Side-chain replacements in an antibody Fv against a SPOR domain-containing protein

The surface this antibody Fv covers is a stretch of beta strands and an adjoining loop on a SPOR domain-containing protein from Micrococcales. It mixes exposed aromatic and aliphatic side chains with polar and charged ones. Nobody has measured binding here; every structure and effect comes from computational prediction.

The target, possibly one domain of the full protein: MTMTTPKRSTEASLARSSIQWTIVQAGLWVGKANGEFAGMIEAHGDAGFSATTHRAKYLGSFPTVEAAKASFER

The starting Fv: VH: QVQLVQSGAEVKKPGASVKVSCKASGYTFTNYFINWMRQAPGQGLEWMGWIFPLFATTKYADKFQGRVTFTLDTSISTAYMELSRLRSDDTAVYYCARQKGLLTEFDYWGQGTLVTVSS VL: DVVMTQSPLSLPVTLGQPASISCRSSQSLNEKNPSIFLHWYLQKPGQSPQLLIYKLSNRFSGVPDRFSGSGSGTDFTLKISRVEAEDVGVYYCMQAQDAPYTFGQGTKLEIK

In silico complex, binder last:
Amino acid sequence: MTMTTPKRSTEASLARSSIQWTIVQAGLWVGKANGEFAGMIEAHGDAGFSATTHRAKYLGSFPTVEAAKASFER
Amino acid sequence: QVQLVQSGAEVKKPGASVKVSCKASGYTFTNYFINWMRQAPGQGLEWMGWIFPLFATTKYADKFQGRVTFTLDTSISTAYMELSRLRSDDTAVYYCARQKGLLTEFDYWGQGTLVTVSS
Amino acid sequence: DVVMTQSPLSLPVTLGQPASISCRSSQSLNEKNPSIFLHWYLQKPGQSPQLLIYKLSNRFSGVPDRFSGSGSGTDFTLKISRVEAEDVGVYYCMQAQDAPYTFGQGTKLEIK
Repeated sequence: MTMTTPKRSTEASLARSSIQWTIVQAGLWVGKANGEFAGMIEAHGDAGFSATTHRAKYLGSFPTVEAAKASFER
Repeated sequence: QVQLVQSGAEVKKPGASVKVSCKASGYTFTNYFINWMRQAPGQGLEWMGWIFPLFATTKYADKFQGRVTFTLDTSISTAYMELSRLRSDDTAVYYCARQKGLLTEFDYWGQGTLVTVSS
Repeated sequence: DVVMTQSPLSLPVTLGQPASISCRSSQSLNEKNPSIFLHWYLQKPGQSPQLLIYKLSNRFSGVPDRFSGSGSGTDFTLKISRVEAEDVGVYYCMQAQDAPYTFGQGTKLEIK
């Protein structure tokens, strides 16, 4: 088989950025990856958005929810 | 109307285990962490760990790792804490408490469960 | 682990007078952002703890405005502007920035 198969959008990109974020309450996002709890994001008004991993590691606070989501990719 | 109701007091011998229940009502059980604390007589509060019912994911304080187990029965909105190989310095009031997010406060607490371990 | 140290451990106060409780953390609680994940609880005699102040300075629902929280870095304070009889109990600070979550030793407030 040639190596020109369609890009598999699932394996590499899903493993790295496969966290699906769901709003479970106003201002609270829960991340899920491979059926498991991956972390959460919480809004703090003017203080921004905090990000924590499933092991309770504080990743920091960010000005937008998108930046908070991105913090899980580093 | 958020309420956490814990099981009654227990008297145990050293080496036994105890299982404390915490029944939640007035909110969506799976959306909040349940944390467990204890308070020895005349002493301060000590965090034991949390469980997130949505995934049944747990975190235990290192001091209790290997002796404590958190479990759930989501059909009755109930969390359980089991502490094994009890010793006299495990005598304490045990509390469950609700937590919205991992950096947030414990907004509602159970009434506490006295566990007495005596030889 | 972040160690939380409260002072004083015993605080007798005359009714109607102000009270101030100090809480010091062994590590900074705001080094990376403007939010401070420090919370205060009151345990009234014979009761379980109840939330008073969350995220440094926010009063929980039903908490009178005579309670206020402040601080930064490693130094935090709970103030009661005019102590009432219902304020008797043990006050605990708690940090939630870094697991394990840790409490101060408690400050017992009494009416003298």

Binder residues carry H: for the heavy chain or L: for the light chain, and residues without a prefix belong to the target. Numbering runs sequentially along each chain and follows no antibody scheme. Each mutant is compared with the template, meaning the best design up to that point.

The first mutant is H:T104S, in CDR-H3, where the threonine only grazes the target's E42. The predicted effect is positive, and this becomes the template. The serine forms a hydrogen bond to E42. Both residues have a hydroxyl, so the likely difference is that serine, lacking the methyl branch, can turn more freely toward the carboxylate.

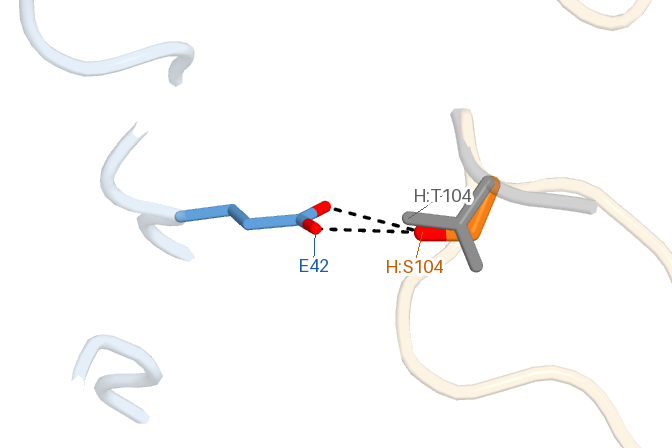
H:T104S beside E42, with the old side chain in gray, the new one in orange and the target in blue. These views use one predicted model apiece and draw its polar contacts as dashes; the text goes by what most predictions agree on, which may be fewer bonds.

L:E31P replaces a CDR-L1 glutamate that has no lasting contact with the target. Predicted binding is essentially unchanged, and the template stays. Proline finds no steady partner either, which suggests that neither charge nor backbone freedom matters much here.

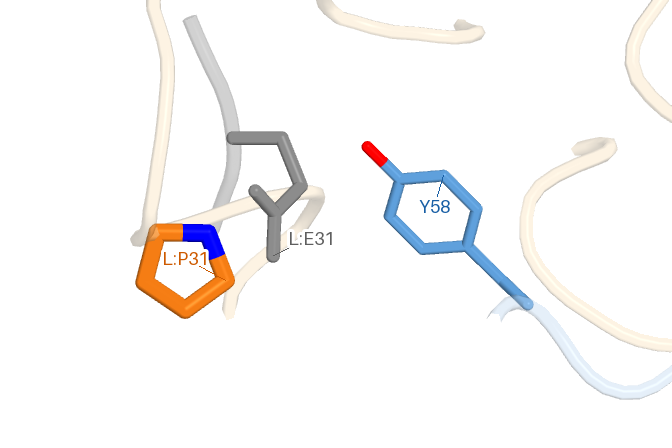
L:E31P, shown with the target's Y58.

Back in CDR-H3, H:L103T changes a leucine that rests against Y58 in the target's loop. This mutant is predicted to bind far more weakly and is dropped. It has no reliable docked arrangement from which to read contacts. Threonine is shorter, more polar and branched close to the backbone, so it plausibly cannot cover the tyrosine ring.

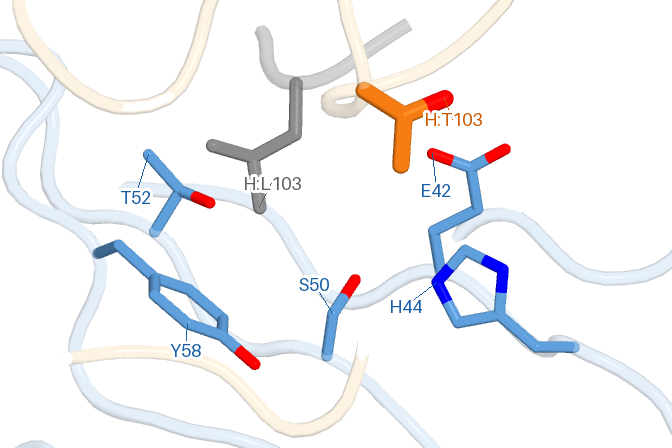
H:L103T laid onto the template's pose, among target residues E42, H44, S50, T52 and Y58.

H:F33Y adds a hydroxyl to a CDR-H1 phenylalanine that lies on the target's F37 and M40. The predicted effect is strongly negative, so phenylalanine stays. The Fv can no longer be placed with confidence. One possible reason is that the hydroxyl would sit in a snug, nonpolar spot without room or a hydrogen-bond partner.

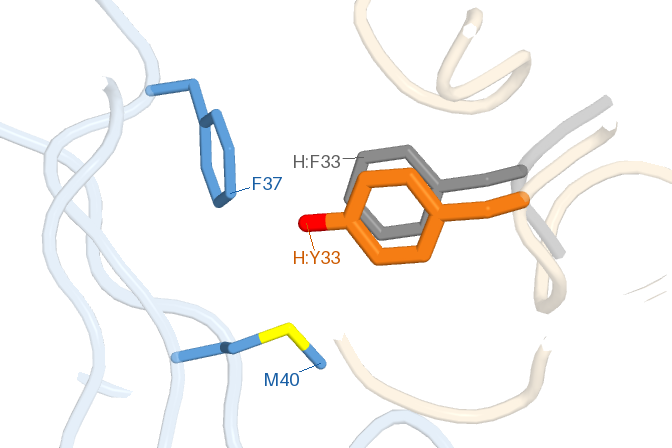
H:F33Y next to the target's F37 and M40.

In CDR-L1, L:I36L exchanges an isoleucine with no consistent target contact for its isomer. The mutant comes out ahead in the prediction, and the replacement joins H:T104S in the template. Leucine packs against the target's H44, probably because branching farther from the backbone puts its bulk within reach of the ring. Other contacts shift too: H:F52 picks up M40, while L:P34 leaves A47 and L:F37 leaves H44.

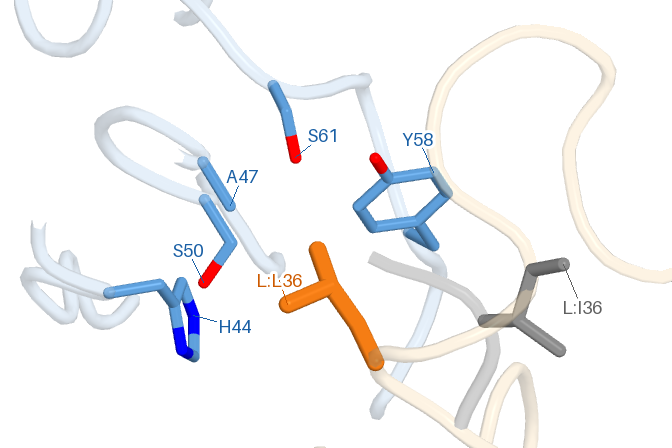
L:I36L with target residues H44, A47, S50, Y58 and S61.

H:L103T now comes up on the updated template, where the leucine still leans on Y58. Predicted binding is again much weaker, and the leucine is retained. As before, no trustworthy complex emerges, so the new light-chain contact apparently cannot make up for this replacement.

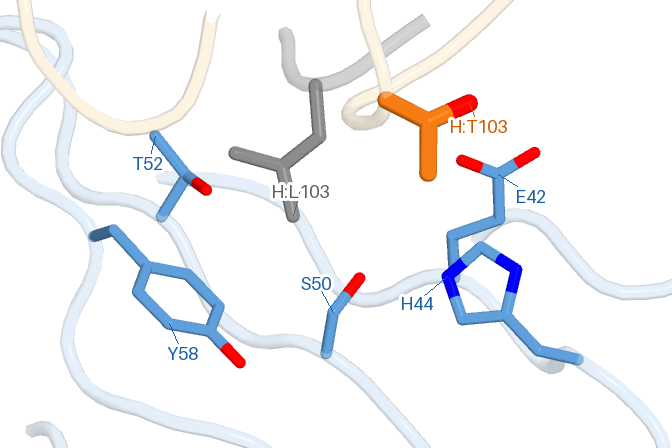
H:L103T near the target's E42, H44, S50, T52 and Y58.

L:A96S alters a CDR-L3 alanine that does not engage the target. It comes out level in the prediction and is not carried forward. The serine also stays clear of the target, presumably leaving its hydroxyl nothing to contribute across the interface.

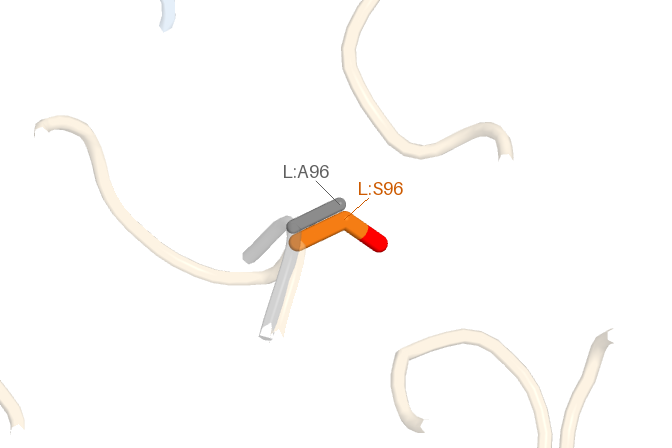
L:A96S, with no target residue close enough to draw.

H:T57F puts an aromatic ring in CDR-H2, where threonine touches the target's F37. The replacement is predicted to impair binding and is set aside. The ring reaches V30, K32, E36 and F37, and both H:F52 and H:L54 gain contact with V24. However, H:F33 and H:F52 come off F37, and H:Y32 loses its hydrogen bond to Q25. The large side chain seems to make its contacts at the expense of its neighbors.

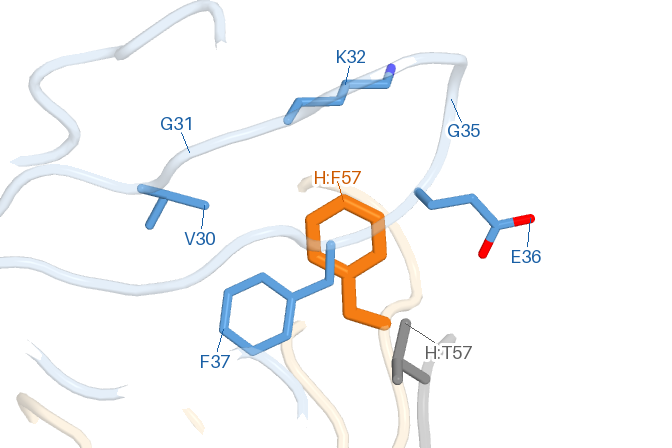
H:T57F with target residues V30, G31, K32, G35, E36 and F37.

H:G101L gives a side chain to a CDR-H3 glycine that just brushes the target's L28, M40 and E42. This mutant comes out far behind in the prediction, and the template keeps glycine. With no dependable binding geometry, the cause is uncertain. There may be no room for leucine, or the loop may need a backbone shape that glycine adopts more easily.

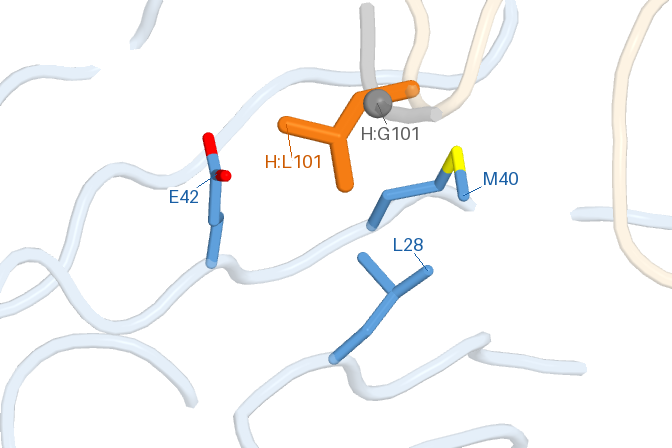
H:G101L alongside the target's L28, M40 and E42.

H:T57S removes a methyl group from the CDR-H2 threonine that sits against F37. The mutant is predicted to bind more tightly and becomes the template. Serine keeps the F37 contact, and across the interface L:N33 gains a hydrogen bond to S61. Taken with the phenylalanine result, this suggests that a small residue lets the surrounding aromatics settle, although the local contacts alone do not explain the gain.

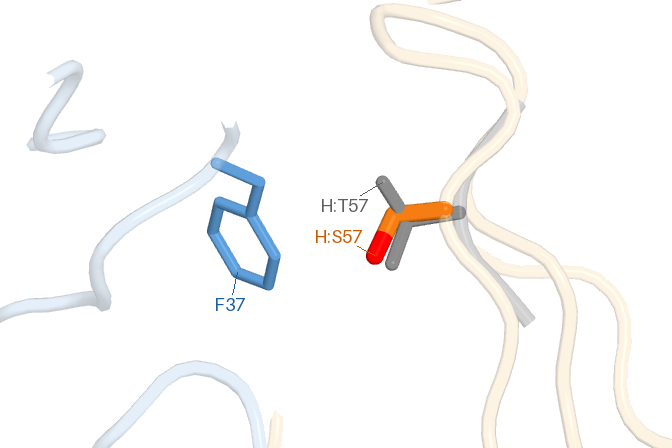
H:T57S beside the target's F37.

L:D98G removes a CDR-L3 aspartate side chain that hydrogen bonds to the backbone of Y58. The predicted effect is neutral, and the template is unchanged. Glycine makes only a glancing contact with A56. The lost bond may be worth little because water can satisfy the same groups.

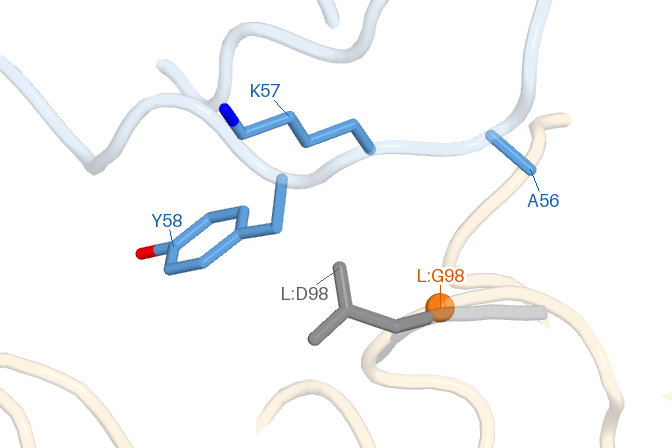
L:D98G with target residues A56, K57 and Y58.

Next door, L:A99Q lengthens an alanine whose backbone hydrogen bonds to the backbone of A56. Predicted binding is weaker, so alanine remains. Glutamine rests against A56 in place of that bond, and the bond from L:D98 to Y58 disappears too. H:N31 and H:K100 gain hydrogen bonds to the backbones of V24 and A26, respectively, and H:L102 reaches A56. The longer side chain probably nudges CDR-L3 off the target's loop, at a cost these gains do not cover.

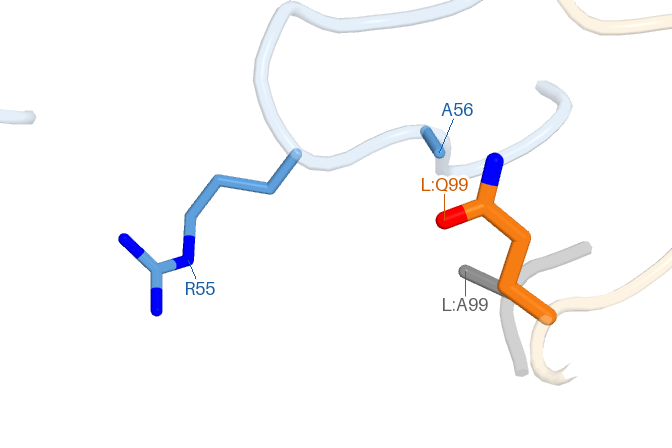
L:A99Q near the target's R55 and A56.

H:L102P changes a CDR-H3 leucine nestled against F37, M40 and T52. The predicted effect is negative, and the mutant is not kept. Proline holds on to M40 and T52 but misses F37. Also lost are the contact of H:W50 with F37 and the backbone hydrogen bonds from H:N31 to Q25 and from L:A99 to A56. Shorter reach and a stiffer backbone could both contribute.

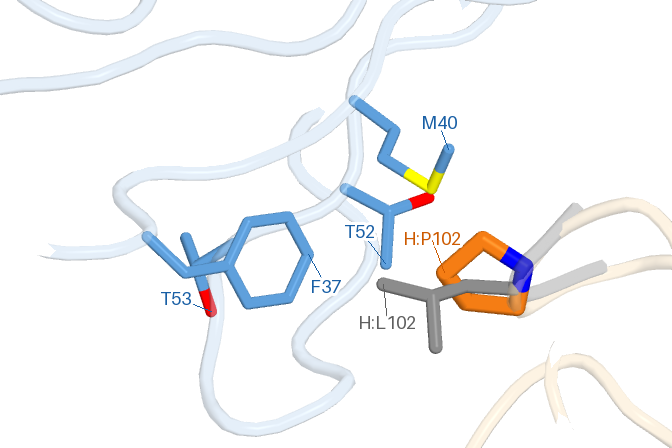
H:L102P among target residues F37, M40, T52 and T53.

H:L102F swaps that same leucine, on F37, M40 and T52, for a larger hydrophobic residue. It comes out behind in the prediction, leaving leucine in place. The ring keeps those partners and adds the target's H54 and A56, while H:N31 and H:K100 bond to the backbones of V24 and A26. Yet H:W50 loses F37, and the hydrogen bonds from L:N30 to Y58 and from L:A99 to A56 break. The extra bulk likely pries the light chain from the target's loop.

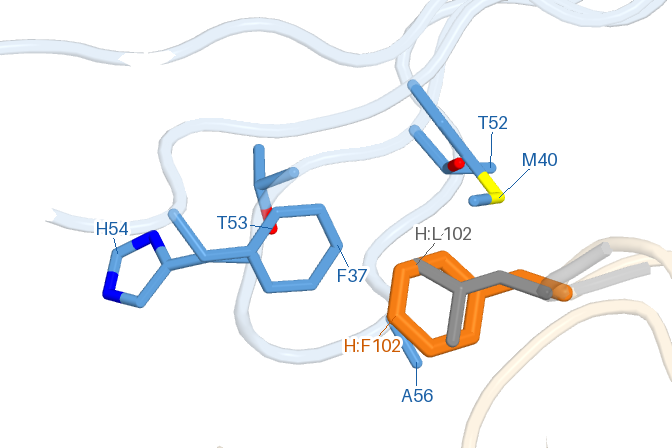
H:L102F with the target's F37, M40, T52, T53, H54 and A56.

H:L103K places a positive charge where leucine contacts Y58. The mutant is predicted to bind about as tightly as the template, which stays as it is. Lysine lies against both Y58 and E42, its backbone and that of H:L102 hydrogen bond to E42, and H:K59 meets A56. In exchange, L:K55 loses its salt bridge to E42, and L:D98 and L:A99 lose their bonds to the target's loop. Lysine's long hydrocarbon stem can apparently stand in for leucine in a way that threonine cannot.

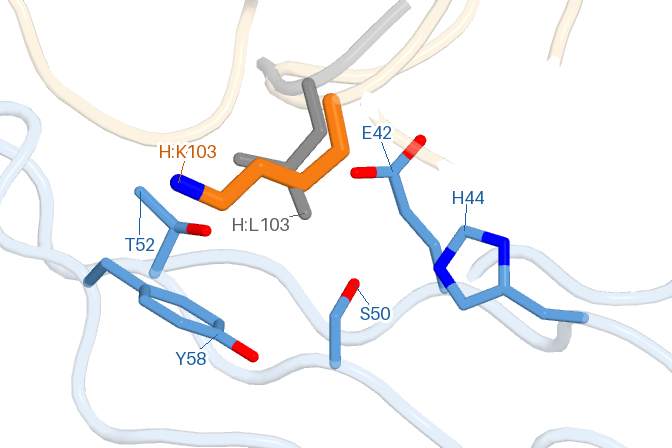
H:L103K among target residues E42, H44, S50, T52 and Y58.

The best design of the series is H:T104S+L:I36L+H:T57S, which is predicted to bind far more tightly than the starting Fv.

Its sequence: VH: QVQLVQSGAEVKKPGASVKVSCKASGYTFTNYFINWMRQAPGQGLEWMGWIFPLFASTKYADKFQGRVTFTLDTSISTAYMELSRLRSDDTAVYYCARQKGLLSEFDYWGQGTLVTVSS VL: DVVMTQSPLSLPVTLGQPASISCRSSQSLNEKNPSLFLHWYLQKPGQSPQLLIYKLSNRFSGVPDRFSGSGSGTDFTLKISRVEAEDVGVYYCMQAQDAPYTFGQGTKLEIK

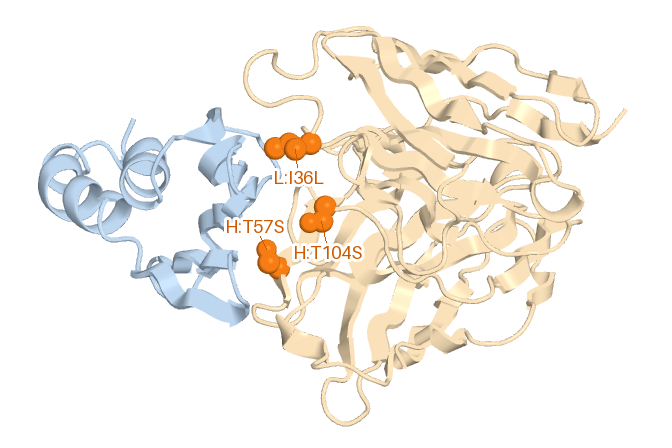
The whole final complex, with the target in pale blue, the binder in pale orange and the side chains that differ from the start as orange spheres.

Against this target, the predictions favor a closely fitted nonpolar cover over V30, F37 and M40, supplied by H:F33, H:W50, H:F52, H:F55 and H:L102, with a small serine at H:57 beside it. They favor serine at H:104 to hydrogen bond with E42, leucine at L:36 to meet the target's H44, and a side chain at H:103 with enough hydrocarbon reach for Y58, whether leucine or lysine. Hydrogen bonds from CDR-H1 to Q25 and from the light chain to A56, Y58 and S61 complete the modelled interface, although the one from L:D98 appears dispensable.

The replacements to avoid, by these predictions, are above all tyrosine at H:33, leucine in place of H:G101 and threonine at H:103. Added bulk at H:57, H:102 or L:99 is also disfavored, even where it touches more of the target, as is proline at H:102.